Biochemist: The target is a bacterial phosphoesterase: MSYRIVVVSDSHGNLHALRRIVEHEYPFDMLIHCGDGVGDLFHAGIPLEAVVVRVPGNVDMGRVTDMEQVVFHDVGDRRIMVTHGDLFRLHQGYEDILREGRKSAADFIFFGHTHKKFLLPGKPLLFNPGPVSSGVYGLVTIDGEWRFEHRRLEEGQ

The starting minibinder is: MRELDVEVREGGVEVIRMTLDEFLDRLEEIGKRIFVRKEFEDGRWILHFRVEKKDGSRVFFLVPLPSEEEAEELEEELREEFRERRRRRR

In silico complex, binder last:
Amino acid sequence: MSYRIVVVSDSHGNLHALRRIVEHEYPFDMLIHCGDGVGDLFHAGIPLEAVVVRVPGNVDMGRVTDMEQVVFHDVGDRRIMVTHGDLFRLHQGYEDILREGRKSAADFIFFGHTHKKFLLPGKPLLFNPGPVSSGVYGLVTIDGEWRFEHRRLEEGQ
Amino acid sequence: MRELDVEVREGGVEVIRMTLDEFLDRLEEIGKRIFVRKEFEDGRWILHFRVEKKDGSRVFFLVPLPSEEEAEELEEELREEFRERRRRRR
């Protein structure tokens, strides 16, 4: 039995792409939205059984007032950290975001902001799914081990 | 006991007052895939359930709420209870 996590970020109003991702990857157990278009999540139609984890991005500030910008969530015996990334000087490297994850014993950090697919193994492991606005997203499958994948919506799908 | 006014759209439109437990019972009885979204219409927040039934047809349930906060709270409660029910039945 595998646990499936759909990871999206930077949707920027592309509801069509979000809906296609949800339909294509169904069924899944968790959806993570790493910000910049978190409001799109509210309109996409997410499976009722799914756990939804989301954070605001820098363009979401006018819509959300009290949403946590850094969220921690436990999945089995592992801890994930979800954040957009704008708080952590990502243009200067990953030391700040890694330090924050280590403080809370996170095993994995999911982020966005850069609009770039990214995977850096380690503890914590860094994962950016890439931007939904460009038709890219992440899938994490857990079947004893955690497998991280970048995926792309196919034209005509 | 929390009660909801649920607008049911299947061929026609009717409004049924039911408890949260009755609503979840109905969703589990008929639904193969159930998708939830929030929409804002006519000054009210609505939880919109798109239900793909086991027989391949569709039905929609709309639950209006007076605020975004109340809609978010109800959605989270429904998601959590739905997952708990599925765990207990396995």
């Amino acid at each position: 039995m595998s646990y499936r996590i759909v990871v999206v970020s930077d949707s920027h109003g592309n509801l069509h792409a979000l809906r296609r991702i949800v339909e294509h990857e169904y069924p899944f157990d968790m959806l993570i939205h790493c910000g910049d278009g978190v409001g799109d999540l509210f309109h996409a139609g997410i499976p009722l059984e799914a756990v939804v984890v989301r954070v605001p991005g820098n363009v979401d500030m006018g819509r959300v007032t009290d949403m946590e910008q850094v969220v921690f969530h436990d999945v089995g015996d592992r801890r994930i950290m979800v954040t957009h990334g704008d708080l952590f000087r990502l243009h200067q490297g990953y030391e700040d975001i890694l330090r924050e994850g280590r403080k809370s014993a996170a095993d994995f950090i999911f982020f966005g902001h850069t609009h770039k697919k990214f995977l850096l193994p380690g503890k914590p492991l860094l994962f950016n799914p890439g931007p939904v606005s460009s038709g890219v997203y992440g899938l994490v499958t857990i079947d004893g081990e955690w497998r991280f994948e970048h995926r792309r919506l196919e034209e005509g799908q | 006991m929390r009660e909801l006014d649920v607008e049911v759209r299947e061929g026609g439109v009717e409004v049924i007052r039911m408890t949260l437990d009755e609503f979840l019972d109905r969703l589990e009885e008929i639904g193969k895939r159930i998708f939830v979204r929030k929409e804002f219409e006519d000054g009210r927040w609505i939880l919109h359930f798109r239900v793909e039934k086991k027989d391949g047809s569709r039905v929609f349930f709309l639950v209006p709420l007076p605020s975004e906060e109340e809609a978010e709270e109800l959605e989270e409660e429904l998601r959590e209870e739905f997952r708990e029910r599925r765990r207990r039945r396995r």

Structural biologist: Every structure and outcome we discuss is predicted, not measured.

Biochemist: How does the binder respond to Phe35Ile with Arg79Tyr?

Structural biologist: Phe35, on strand 3, touches target Val22, Tyr26 and Gly45 through Pro47. Arg79, on helix 2, hydrogen-bonds to the target backbone at Ile46, Pro47, Leu48 and Ala50. The mutant ranks worse. Ile35 reaches only Gly45 and Pro47, and of those hydrogen bonds Tyr79 keeps only the one to Ile46. Either loss could be responsible.

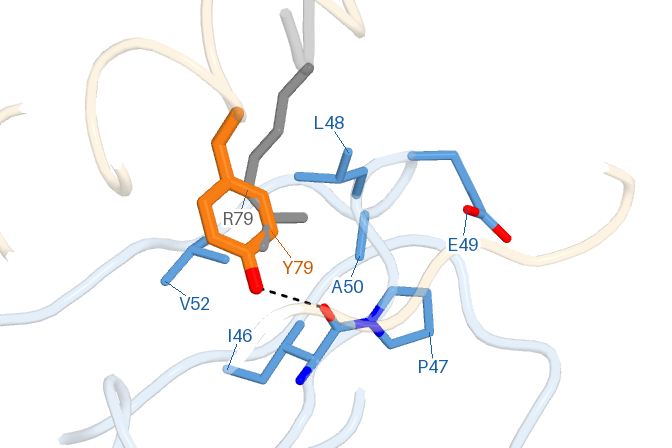
Arg79Tyr beside target Ile46 through Ala50 and Val52, with the old side chain gray, the new one orange and target residues blue. Each close-up shows one of several predicted models, with close polar atoms joined by dashes; only those that persist from model to model count as bonds in the text.

Biochemist: What about Arg33Tyr with Val36His?

Structural biologist: On strand 3, Arg33 forms a salt bridge with target Glu23 and touches Tyr26, while Val36 pairs backbones with target Ile46 and rests against Leu48. Predicted affinity is far lower. The mutant cannot be placed reliably on the target, so contacts offer no explanation.

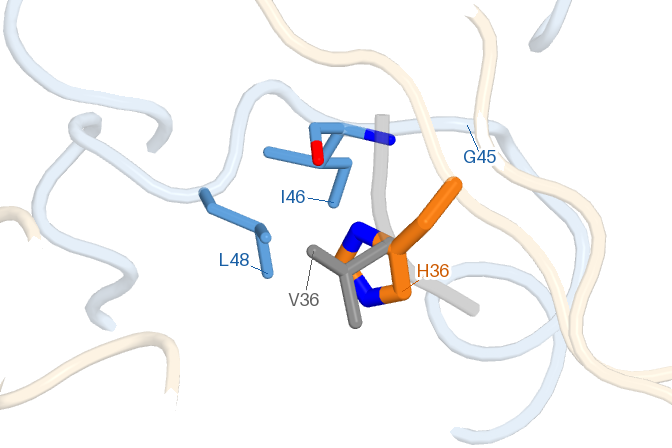
Val36His with target Gly45, Ile46 and Leu48.

Biochemist: And Arg37Gln with Lys38Val, further along that strand?

Structural biologist: Arg37 touches target His43 and sits near the similarly charged Arg19. Lys38 lies against target Phe42, its backbone bonded to Phe42 and His43. This mutant comes out ahead in the prediction and becomes the template, the design we build on. Gln37 hydrogen-bonds to the target's Gly45 backbone, and Val38 keeps the backbone bonds while also leaning on His43. Binder Glu68 and Glu72 gain contacts too, although Arg33 loses its salt bridge. Less charge repulsion plausibly helps, but neither replacement is isolated.

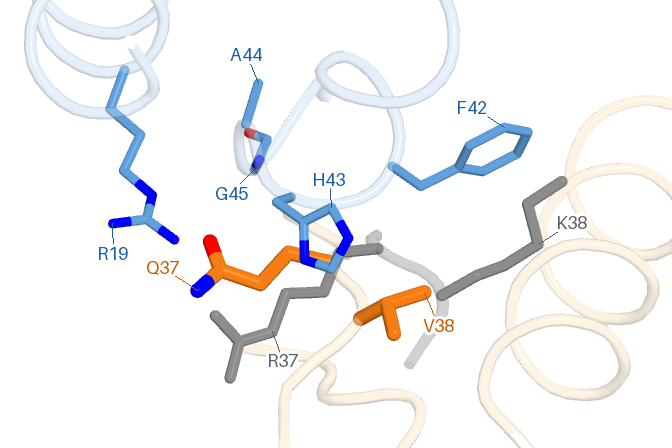
Arg37Gln and Lys38Val near target Arg19 and Phe42 through Gly45.

Biochemist: What do Glu72Ala and Arg79Ile do on helix 2?

Structural biologist: Glu72 touches target Phe42 and forms a salt bridge with Arg63. Arg79 here contacts target Ile46, Leu48 and Val52 and bonds to the backbone of Pro47 and Leu48. Computed binding goes down. Ala72 retains only Phe42, and Ile79 only nonpolar contact with Ile46 and Leu48. Shorter reach and lost polar interactions may both contribute.

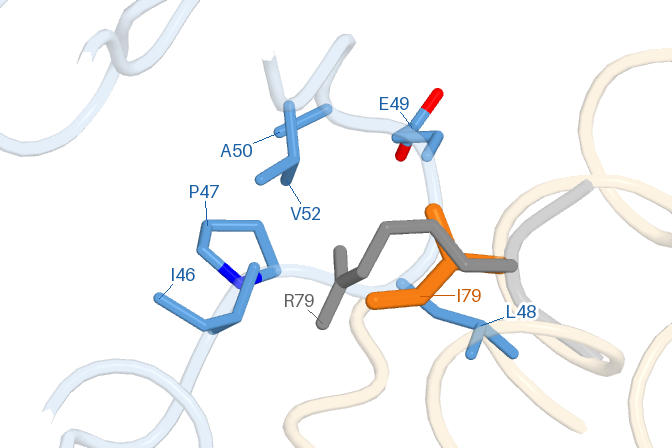
Arg79Ile beside target Ile46 through Ala50 and Val52.

Biochemist: Suppose we combine Glu72Phe with Leu78Gln.

Structural biologist: Glu72 meets target Phe42 and Arg63, while Leu78, on the same helix, just grazes target Leu48. The result is a poorer predicted binder. Phe72 touches Phe42 but cannot form the salt bridge, and Gln78 remains marginal. A ring may suit position 72 less than a polar side chain, or losing Leu78 may unsettle the binder itself.

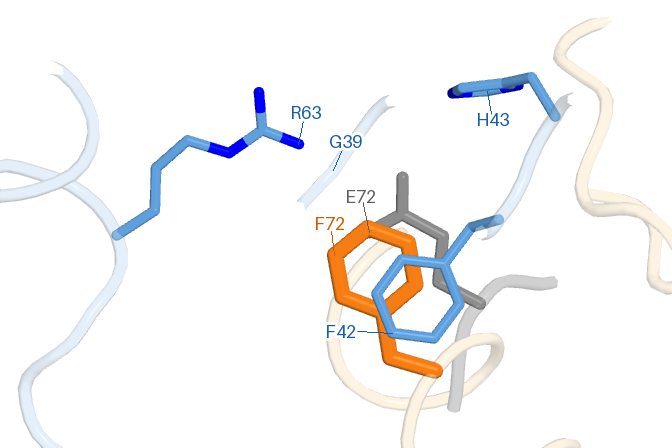
Glu72Phe near target Gly39, Phe42, His43 and Arg63.

Biochemist: How about Gln37Asn, Arg50Ile and Glu72Arg?

Structural biologist: Gln37 contacts target His43 and Gly45, Arg50 on strand 4 brushes target Glu23, and Glu72 pairs with target Arg63. The mutant ranks worse than the template. Asn37 bonds to the target backbone at Ala44 and Gly45, Ile50 has no lasting contact, and Arg72 keeps only target Phe42. Binder Val38 and Glu68 also lose side-chain contacts with target His43. I suspect the positive charge near Arg63, though the replacements cannot be separated.

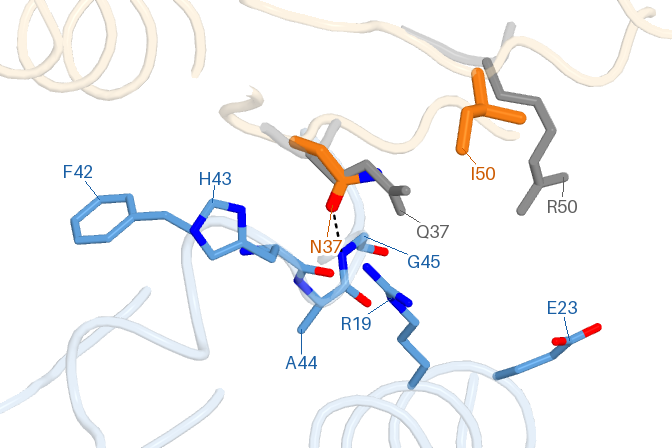
Gln37Asn and Arg50Ile with target Arg19, Glu23 and Phe42 through Gly45.

Biochemist: What happens with Val36Thr and Phe82Leu?

Structural biologist: Both original residues lie against target Leu48, and Phe82, on helix 2, also meets Glu49. Computed binding drops sharply. Those contacts survive, and Thr36 even adds a backbone bond to target Gly45, though binder Gln37 loses its hold there. The contacts hardly explain so large a fall. Perhaps a hydroxyl and a smaller side chain give the greasy Leu48 poorer cover.

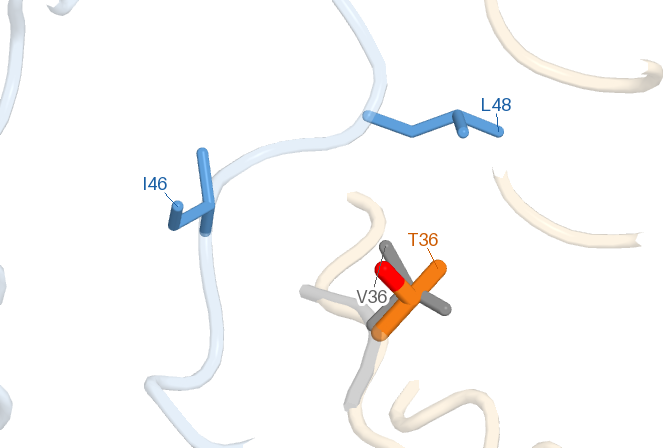
Val36Thr beside target Ile46 and Leu48.

Biochemist: And Arg33Trp, Arg50His and Glu68Ser together?

Structural biologist: Arg33 rests on target Tyr26, Arg50 skims target Glu23, and Glu68, on helix 2, hydrogen-bonds to target His43. This one comes out behind in the prediction. Trp33 reaches target Pro27 as well as Tyr26, but neither His50 nor Ser68 holds a contact. The missing His43 bond may matter, as may the bulk at position 33.

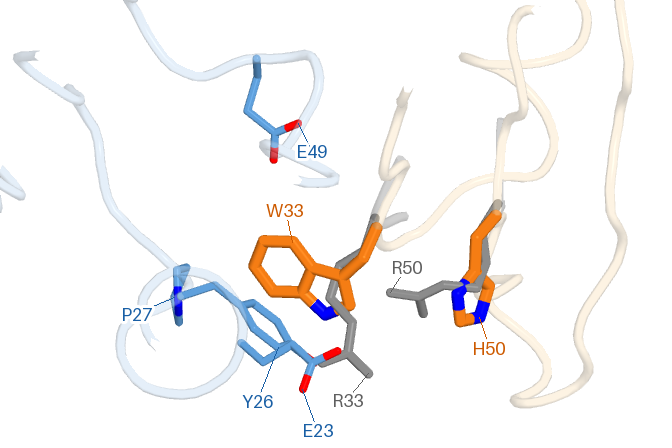
Arg33Trp and Arg50His with target Glu23, Tyr26, Pro27 and Glu49.

Biochemist: Where does Phe35Leu with Arg79Val land?

Structural biologist: In this template, Phe35 touches target Tyr26 and Pro47, while Arg79 spans target Ile46, Leu48 and Val52 and bonds to the loop's backbone. The mutant is a far poorer predicted binder. Leu35 keeps the same partners, but Val79 reaches only Leu48. Valine is probably too short for this spot, though removing the ring at 35 could also cost something.

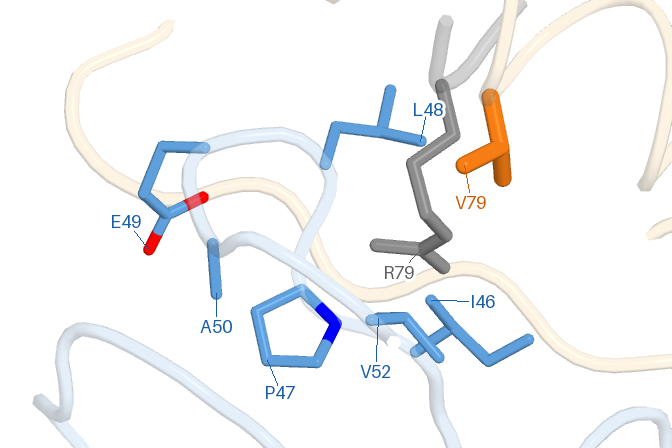
Arg79Val beside target Ile46 through Ala50 and Val52.

Biochemist: What of Phe35Trp, Glu75Ser and Arg79Leu?

Structural biologist: Phe35 and Arg79 start with those same contacts, and Glu75, on helix 2, touches target Phe42. Predicted affinity is about unchanged, so the template stays. Trp35 extends onto target Val22, Gly45 and Ile46, and Ser75 still meets Phe42. Leu79 gives up the hydrogen bonds but nestles against target Phe42, Ile46 and Leu48. Broader nonpolar contact may offset the loss of arginine.

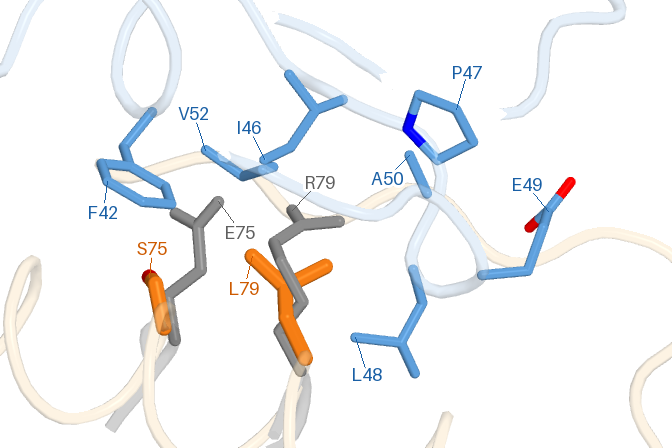
Arg79Leu and Glu75Ser with target Phe42, Ile46 through Ala50 and Val52.

Biochemist: How do Ile34Trp and Glu72Tyr fare?

Structural biologist: Ile34, on strand 3, lies against target Leu48 and pairs with its backbone, while Glu72 contacts target Phe42 and Arg63. The pair ranks worse. Trp34 preserves both interactions, and Tyr72 stays on Phe42, trading the salt bridge for a hydrogen bond to target His43. The contacts give no clear cause, though large rings may fit these positions poorly.

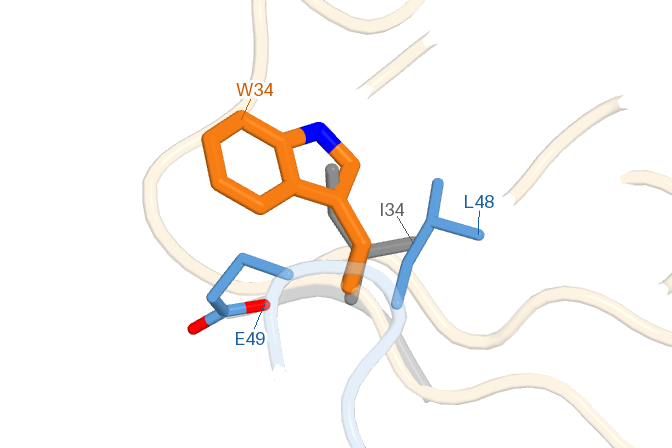
Ile34Trp beside target Leu48 and Glu49.

Biochemist: Consider Arg33Lys, Glu72Gln and Glu76Asp.

Structural biologist: Arg33 touches target Tyr26. On helix 2, Glu72 and Glu76 both meet target Phe42 and form salt bridges with Arg63 and Arg54, respectively. Computed binding goes up, and all three replacements enter the template. Lys33 and Asp76 keep their predecessors' contacts, while Gln72 keeps only Phe42. The Arg63 bridge therefore looks dispensable, but no new contact explains the gain.

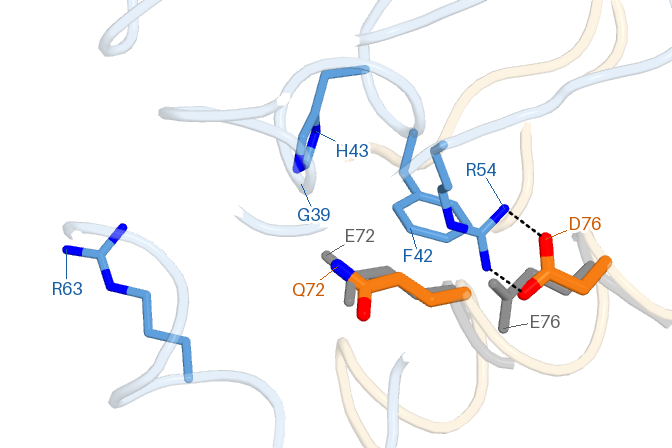
Glu76Asp and Glu72Gln near target Gly39, Phe42, His43, Arg54 and Arg63.

Biochemist: What follows from Lys33Tyr with Glu68Lys?

Structural biologist: Lys33 lies on target Tyr26, and Glu68 hydrogen-bonds to target His43. The mutant falls far behind in the prediction. Tyr33 still meets Tyr26, but Lys68 only brushes His43. A charged lysine cannot accept a hydrogen bond as glutamate can, which may explain it. However, every mutant with an aromatic residue at 33 has also ranked lower, so both replacements are suspect.

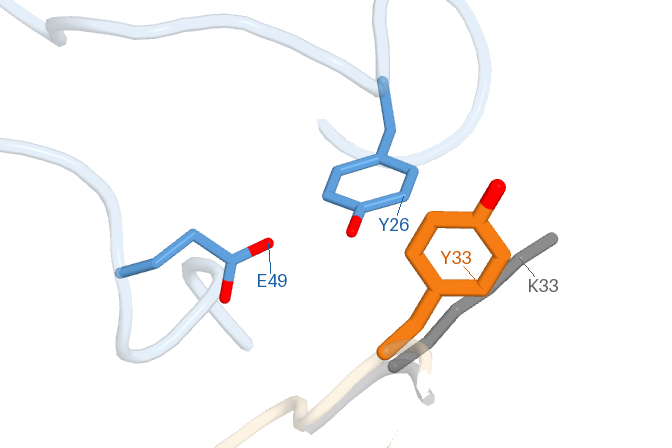
Lys33Tyr with target Tyr26 and Glu49.

Biochemist: And Glu75Gln with Arg86Leu?

Structural biologist: Glu75 touches target Phe42, while Arg86, late in helix 2, now scarcely reaches target Glu49. This is a better predicted binder, and it becomes the template. Gln75 adds a hydrogen bond to the Phe42 backbone, and Leu86 settles against Glu49. Binder Arg83 also gains contact with Glu49 and bonds to its backbone, although Gln37 loses its bond to target Gly45. The helix may sit more snugly along the target, through either replacement or both.

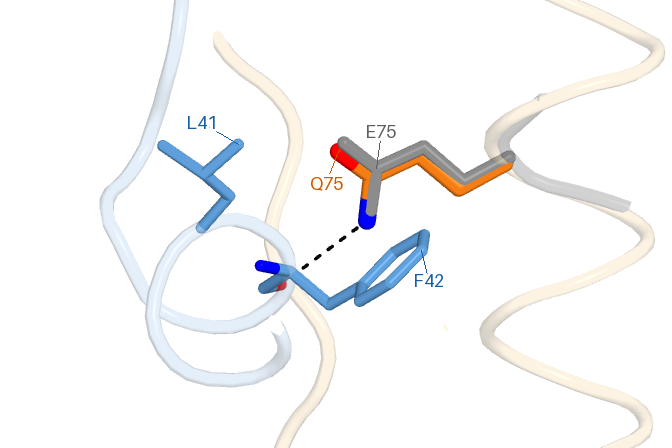
Glu75Gln beside target Leu41 and Phe42.

Biochemist: What about Glu10Pro with Phe82Tyr?

Structural biologist: Glu10 sits in a loop without persistent target contact, and Phe82 covers target Leu48 and Glu49. The mutant ranks about level, so the template is kept. Pro10 stays out of the interface, and Tyr82 has the same partners, although binder Val36 slips off Leu48. Retaining the aromatic ring probably makes the added hydroxyl tolerable.

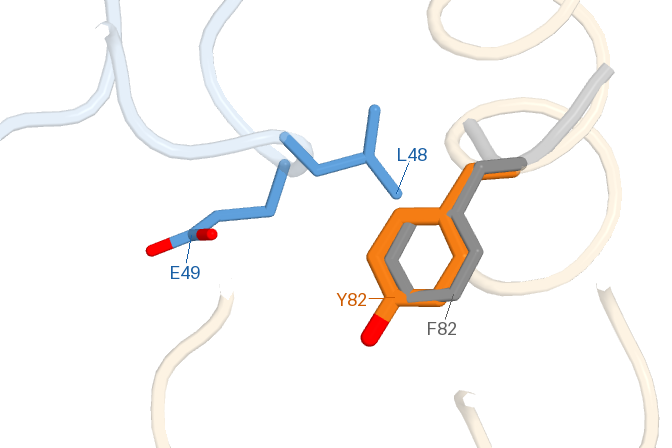
Phe82Tyr beside target Leu48 and Glu49.

Biochemist: Which design is best overall?

Structural biologist: The one carrying Arg33Lys, Arg37Gln, Lys38Val, Glu72Gln, Glu75Gln, Glu76Asp and Arg86Leu. It ranks far better than the start, and its interface is predicted with confidence.

Its sequence is: MRELDVEVREGGVEVIRMTLDEFLDRLEEIGKKIFVQVEFEDGRWILHFRVEKKDGSRVFFLVPLPSEEEAQELQDELREEFRERLRRRR

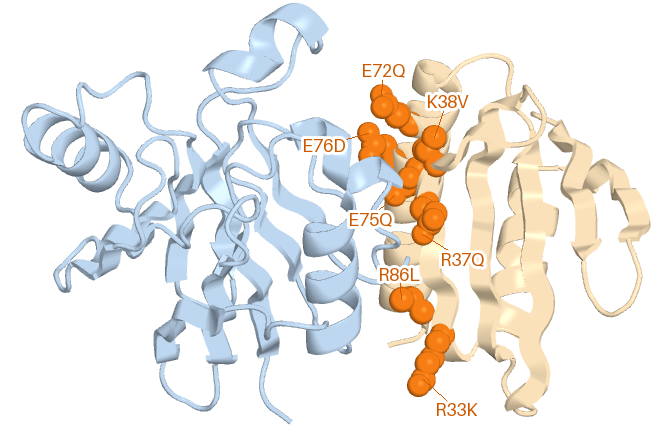
The final complex, with the target pale blue, the binder pale orange and side chains that differ from the start as orange spheres.

Biochemist: So what does this target want from a binder?

Structural biologist: The predictions favor a strand and a helix that together grip the target from Phe42 to Val52. On the strand, binder Ile34, Val36 and Val38 pair backbones with target Leu48, Ile46 and Phe42, and their modest nonpolar side chains appear to suit that surface. An aromatic residue at binder 35 covers target Tyr26 and Pro47, and neutral Gln37 avoids a positive charge near target Arg19.

On the helix, they favor Glu68 for target His43, polar Gln72 and Gln75 around target Phe42, and an acid at 76 facing target Arg54. Binder Arg79 supplies reach and hydrogen bonds to the loop's backbone, while a ring at 82, with Arg83 and Leu86, covers target Leu48 and Glu49.

They disfavor aromatics at binder 33 or 72, tryptophan at 34, polar residues at 36, arginine at 72 and the loss of Glu68. Replacing Arg79 breaks even only with leucine, alongside Trp35 and Ser75. Since every mutant combines replacements, these preferences are inferences, but together they favor preserving the backbone pairing and the nonpolar cover of target Leu48 over keeping every salt bridge.